The starting design is a nanobody modelled with all three CDR loops and part of its framework against acetolactate synthase from Parvularcula. Every structure and outcome here comes from computation, and none has been confirmed by experiment.

Target sequence: MSIETLNIETDNVNGTLRRIWTVIEQRGWFVRCLLVEESGDGAKTWVQVSPYGERKIETLRRQIERLVNVRSVKLEQRSRVRPSMFKEIPHTEVVL

Starting nanobody: EVQLVESGGGLVQAGGSLRLSCVASGLTQDLPFMAWYRQPPGNERDWVATILFSRTFYADSVKGRFTVSRDNAKNTLYLQMNSLEPEDTATYYCWDVIRQIWGQGTLVTVSS

Structure prediction before any mutation:
Amino acid sequence: MSIETLNIETDNVNGTLRRIWTVIEQRGWFVRCLLVEESGDGAKTWVQVSPYGERKIETLRRQIERLVNVRSVKLEQRSRVRPSMFKEIPHTEVVL
Amino acid sequence: EVQLVESGGGLVQAGGSLRLSCVASGLTQDLPFMAWYRQPPGNERDWVATILFSRTFYADSVKGRFTVSRDNAKNTLYLQMNSLEPEDTATYYCWDVIRQIWGQGTLVTVSS
């Protein structure tokens, strides 16, 4: 199971995190961990994702980059966030 | 800077009810992913309930008795606690999962 980290810069506008999360799940990835830092009119999001099946991270990156209010999406080799699974959602891998 | 402040704790008899609130300040975006934890005296912090967008999740020990909800217009998370038991005695904390911010806690004491 591969683990990929995206560093996403956005406008700080309500609904942007929901749209990003929705695209990730709709495209056959699940969120393992996410951290957001908001500052002024912008926000930075680090998200760890794993694919269901065989999927290419560059395809997901481009799909997120096209969303409204998304400024950039970059692959990172190392997450700033500690890569612990969300403990607050039992069986997160079974929800699509 | 985002801050979380819990309120609504107190002393209640077994079988009683309390509603806890967690008010967030300093936000521009909503609170999509929030949780309640509790720390019984002398013990570790235990997960209680989670709200993720429109979905809710509960620890087995509180299912059917506790309900988590959210009012995004007020940036407020709620925990409705019914049928309280002495084992529910704890300091209750709200937790912003994706910003990794704890509140200060509110004490709930359930007497027999």
């Amino acid at each position: 199971m591969s683990i990929e980290t995206l560093n996403i810069e956005t406008d700080n506008v309500n609904g942007t995190l929901r749209r990003i999360w929705t695209v990730i799940e709709q495209r056959g990835w699940f969120v393992r961990c996410l951290l957001v830092e908001e500052s002024g009119d912008g926000a930075k999001t680090w998200v760890q994702v794993s694919p269901y099946g065989e999927r290419k991270i560059e395809t997901l990156r481009r799909q997120i980059e096209r969303l409204v209010n998304v400024r950039s999406v970059k692959l990172e080799q190392r997450s700033r966030v500690r890569p612990s699974m969300f403990k607050e959602i039992p069986h997160t891998e079974v929800v699509l | 800077e985002v801050q979380l402040v819990e309120s609504g704790g107190g002393l209640v008899q077994a079988g009683g009810s309390l509603r806890l609130s967690c008010v967030a300040s300093g936000l521009t975006q909503d609170l999509p992913f929030m949780a309640w934890y509790r720390q019984p005296p002398g013990n570790e912090r235990d997960w209680v309930a989670t709200i993720l967008f429109s979905r809710t999740f509960y620890a087995d020990s509180v299912k059917g008795r506790f309900t988590v909800s959210r009012d995004n217009a007020k940036n407020t998370l709620y925990l409705q606690m019914n049928s309280l038991e002495p084992e529910d005695t704890a300091t209750y904390y709200c937790w912003d999962v994706i910003r990794q911010i704890w509140g200060q806690g509110t004490l709930v004491t359930v007497s027999s």

Numbering runs sequentially along each chain, with no antibody scheme. CDR1 lies along target Asn12 to Asn14, CDR2 covers the target's helical Arg18 and Trp21, and CDR3 meets the strand from Leu34 to Glu38. Target Glu88, in a loop, takes hydrogen bonds from binder Tyr37, Thr50 and Trp95.

## Step 1: Ala35 and Ile98

What does A35D+I98L do to the starting design? Predicted affinity decreases sharply, and no reliable pose emerges. Binder Ala35 sits against target Glu88, while Ile98 touches target Leu17, Leu34 and Val36. Leucine stays hydrophobic, but aspartate brings like charges together, a plausible though unisolated cause.

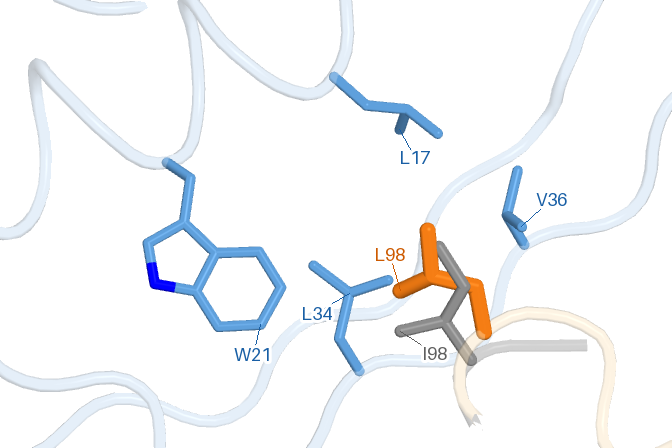
I98L overlaid on the starting pose near target Leu17, Trp21, Leu34 and Val36, with the old side chain gray, the new orange and target residues blue. The close-ups each come from a single predicted structure, whose polar contacts are dashed; the text follows the consensus of the predictions, so the two can differ.

## Step 2: Leu27 and Phe53

How does L27V+F53R fare? Computed binding goes far down, leaving the placement uncertain. Binder Leu27 only grazes target Glu38, but Phe53 rests on target Arg18 and Trp21. Arginine there may sacrifice aromatic packing and repel Arg18.

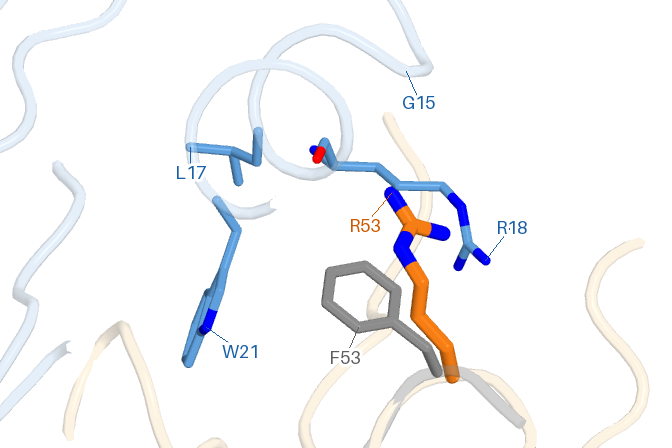
F53R overlaid on the starting pose beside target Arg18 and Trp21.

## Step 3: Phe53 and Phe57

And F53M+F57D, both in CDR2? Predicted binding is greatly reduced, with no dependable pose. The binder gives up one ring against target Arg18 and Trp21 and another against Ile89 and Pro90. Flexible methionine and charged aspartate probably replace those flat surfaces poorly.

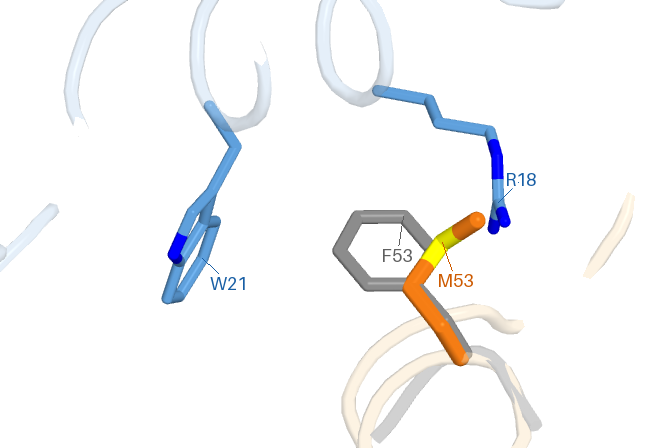
F53M overlaid on the starting pose beside target Arg18 and Trp21.

## Step 4: Gln29 and Phe57

What follows from Q29F+F57N? Predicted affinity decreases steeply, and the pose is unresolved. Phenylalanine's side chain cannot hydrogen-bond to target Asn12, the partner of binder Gln29, while asparagine offers target Ile89 and Pro90 little nonpolar surface. Either could matter.

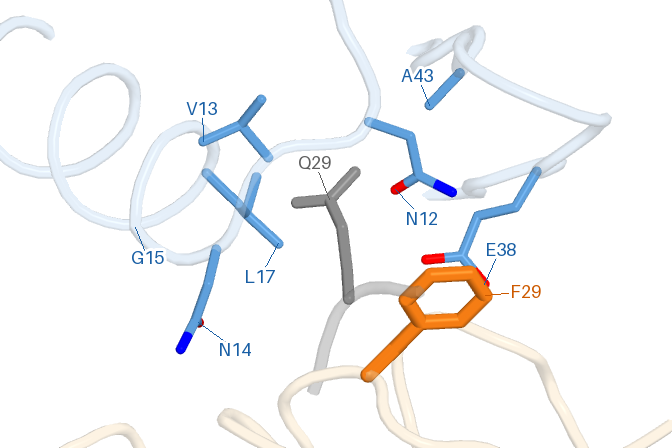
Q29F near target Asn12, Val13 and Leu17.

## Step 5: Phe53 and Ile98

Where does F53W+I98L take the design? Predicted binding is improved, and both mutations enter the current lead. Binder Trp53 keeps target Arg18 and Trp21 as partners, perhaps covering them better with its broader ring. Leu98 trades target Leu17 and Val36 packing for Trp21, retaining Leu34 and the backbone hydrogen bond to Val36.

Elsewhere, binder Phe33 leaves target Trp21, and binder Val97 leaves target Phe86. Neither mutation earns the credit alone, though Leu98's presence here casts further suspicion on A35D in step 1.

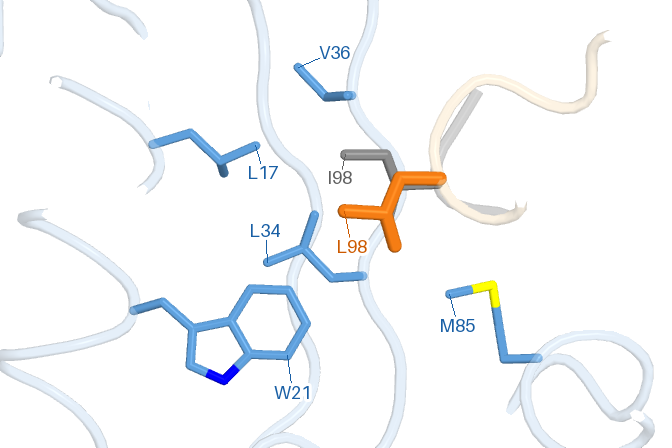
I98L among target Leu17, Trp21, Leu34 and Val36.

## Step 6: Phe33 and Leu98

How does this lead respond to F33Y+L98K? Computed binding goes down heavily, and no clear pose remains. Binder Phe33, against target Ile89, gains a hydroxyl. Lys98 brings a charge to where leucine meets target Trp21 and Leu34, and burying it is probably costly.

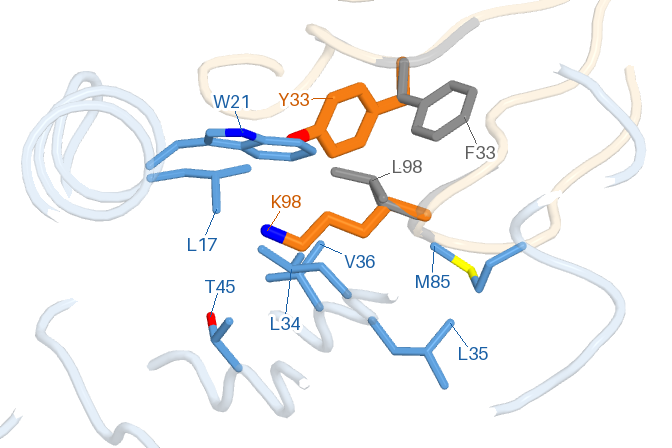
F33Y+L98K overlaid on the lead's pose near target Trp21, Leu34 and Met85.

## Step 7: Leu52 and Phe57

What about L52P+F57Y? Predicted affinity decreases greatly, without a trustworthy pose. In the current lead, binder Leu52 touches target Trp21, and Phe57 lies against target Ile89 and Glu93. Proline may distort CDR2, although tyrosine's hydroxyl could also contribute.

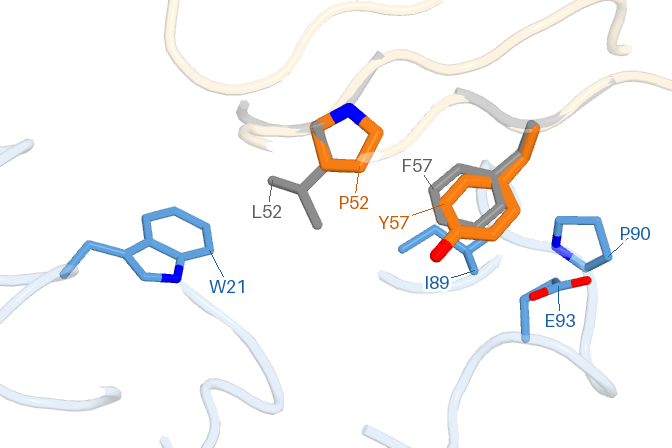
L52P+F57Y overlaid on the lead's pose near target Trp21, Ile89, Pro90 and Glu93.

## Step 8: Asp30 and Thr50

What comes of D30E+T50F? Computed binding goes up, and both mutations are carried forward. Binder Asp30 forms a salt bridge with target Arg18 in the preceding lead. The longer Glu30 keeps it, packs against that arginine and adds a backbone hydrogen bond to target Asn14. Phe50 gives up threonine's hydrogen bond to the backbone of target Glu88 but covers both Glu88 and Ile89.

Binder Gln29 also gains packing with target Leu17, while binder Pro32, Phe33 and Tyr37 lose some of theirs. Extra reach and nonpolar surface may together outweigh those losses.

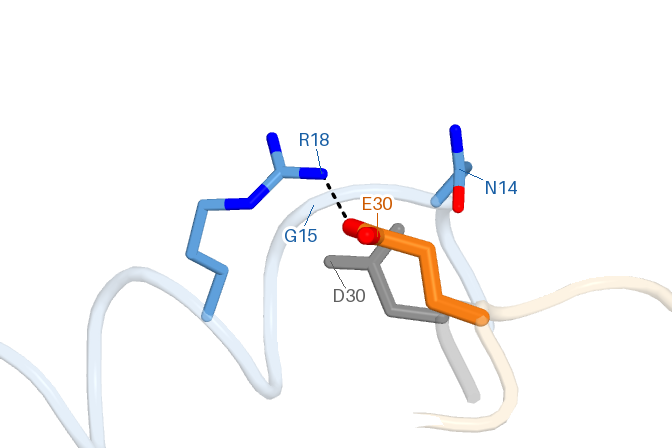
D30E beside target Asn14, Gly15 and Arg18.

## Step 9: Phe33 and Leu98

What do the methionines of F33M+L98M bring? Predicted binding is much reduced, and the nanobody shifts. Binder residue 33 moves from target Met85 and Phe86 to Trp21, while residue 98 exchanges Trp21 for target Leu17 and Val36, keeping its backbone bond. Binder Gln29, Leu52 and Arg99 also lose contacts, so the cost may be spread across the interface.

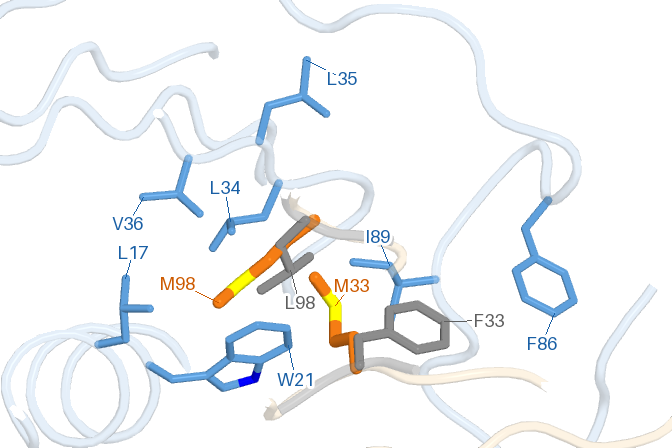
F33M+L98M among target Leu17, Trp21, Val36 and Phe86.

## Step 10: Gln29 and Phe50

How does Q29Y+F50T compare with the current lead? Predicted affinity decreases markedly. Binder Tyr29 reaches target Glu38 but lacks glutamine's hydrogen bond to target Asn12. Thr50 merely brushes target Ile89, where phenylalanine covers it and Glu88. Binder Glu30 also loses its salt bridge, and new packing elsewhere apparently cannot compensate.

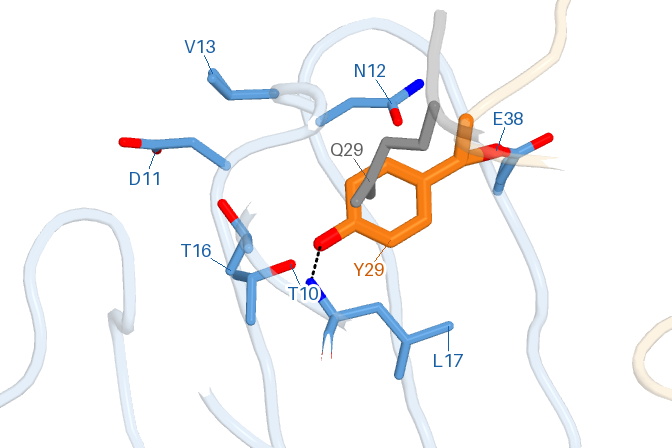
Q29Y near target Asn12, Leu17 and Glu38.

## Step 11: Leu52 and Leu98

What happens with L52N+L98R? Computed binding goes down sharply, and the binder's position is unclear. Both leucines flank target Trp21, with Leu52 also touching target Phe86. Polar and charged replacements probably break up this hydrophobic cluster.

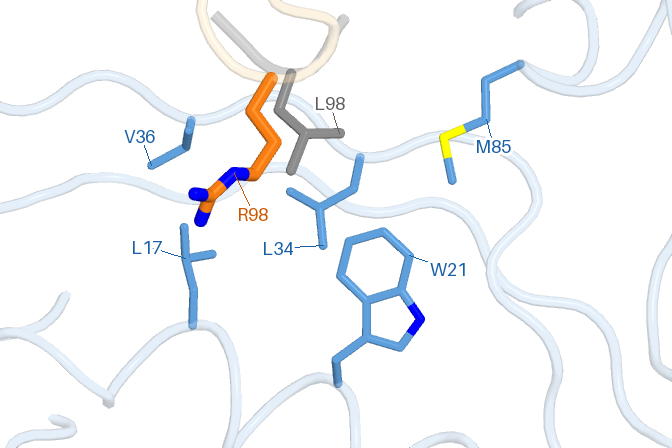
L98R overlaid on the lead's pose near target Trp21, Leu34 and Val36.

## Step 12: Thr28 and Arg99

Which way does T28P+R99T move things? Predicted binding is strongly reduced, with no settled pose. Binder Thr28 touches target Asn12, while Arg99 lies on target Val36 and pairs with Glu38. Threonine cannot supply that salt bridge, and proline may strain CDR1.

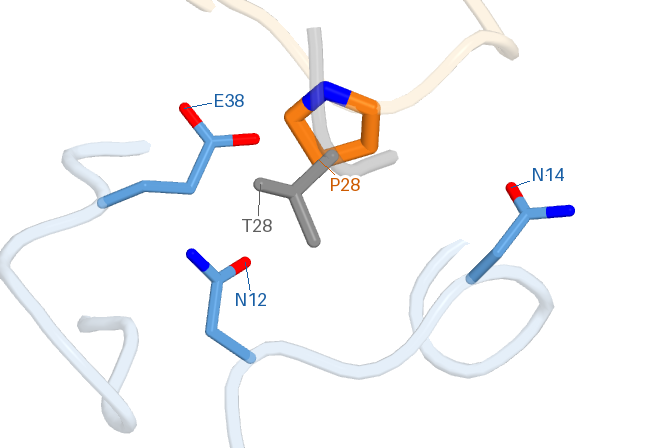
T28P overlaid on the lead's pose near target Asn12, Asn14 and Glu38.

## Step 13: Phe57 and Leu98

And the tyrosines of F57Y+L98Y? Predicted affinity decreases by a wide margin, and the pose is doubtful. Binder Tyr98 may be too bulky beside target Trp21 and Leu34. Tyr57 adds only a hydroxyl near target Ile89 and Glu93, and the contacts leave its role unexplained.

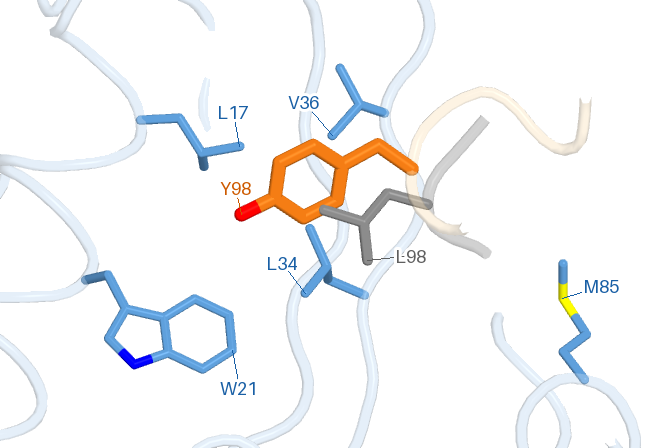
L98Y among target Leu17, Trp21, Leu34 and Val36.

## Step 14: Thr28 and Phe50

What is the effect of T28H+F50L? Computed binding goes far down, with no convincing placement. Leucine is hydrophobic but may cover target Glu88 and Ile89 less fully than a ring, and histidine could crowd target Asn12.

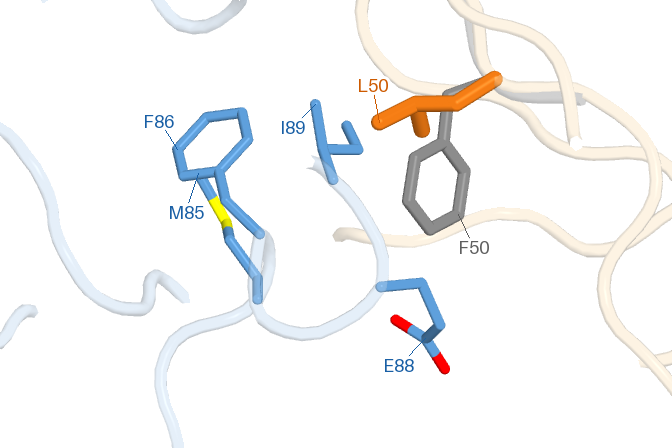
F50L overlaid on the lead's pose near target Glu88 and Ile89.

## Step 15: Thr28 and Arg99

How does T28A+R99H turn out? Predicted binding is severely reduced, and the pose is indeterminate. Alanine offers target Asn12 less surface. Histidine, shorter than arginine and mostly neutral, is unlikely to preserve the salt bridge to target Glu38.

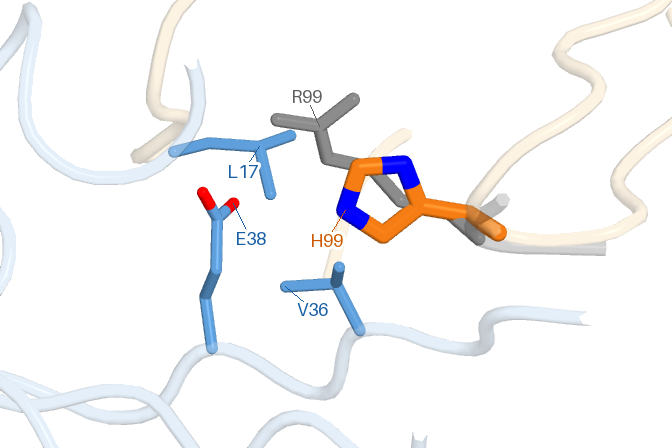
R99H near target Leu17, Val36 and Glu38.

## Step 16: Phe57 and Val97

What does F57N+V97E yield? Predicted affinity decreases greatly, again without a reliable pose. Asparagine removes the ring against target Ile89 and Glu93. Binder Val97 only skims target Leu35 and Met85, but a charge may sit poorly beside these nonpolar residues.

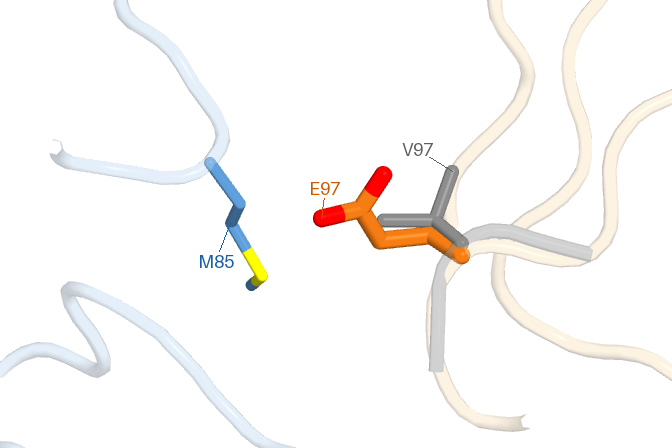
V97E overlaid on the lead's pose beside target Met85.

## The design and its lessons

The best design is the lead from step 8, carrying D30E+T50F+F53W+I98L. Its predicted binding is greatly improved over the start, with moderate confidence in the modelled interface.

Final sequence: EVQLVESGGGLVQAGGSLRLSCVASGLTQELPFMAWYRQPPGNERDWVAFILWSRTFYADSVKGRFTVSRDNAKNTLYLQMNSLEPEDTATYYCWDVLRQIWGQGTLVTVSS

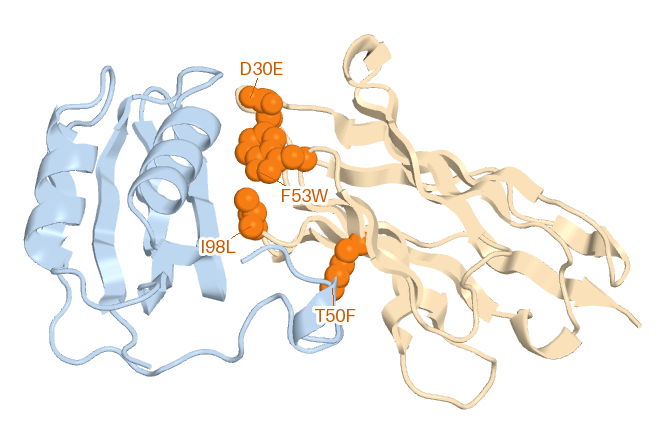
The final complex, with the target pale blue, the binder pale orange and the side chains of D30E+T50F+F53W+I98L as orange spheres.

What does this target want? Because mutations come in pairs, individual preferences remain inferences. The predictions favor hydrophobic cover around target Trp21 from binder Leu52, Trp53 and Leu98, the last also bonding backbone to backbone with target Val36. They favor phenylalanines at binder positions 50 and 57 against target Ile89, and at 33 against target Met85 and Phe86.

Around this core, they favor matched polar partners: binder Gln29 and Tyr37 hydrogen-bond to target Asn12 and Glu88, and binder Glu30, Lys63 and Arg99 form salt bridges with target Arg18, Glu93 and Glu38, respectively. They argue against placing like charges beside target Arg18 or Glu88, putting charge or a large ring at binder position 98, introducing proline at 28 or 52, and giving up Arg99 or the CDR2 aromatic rings.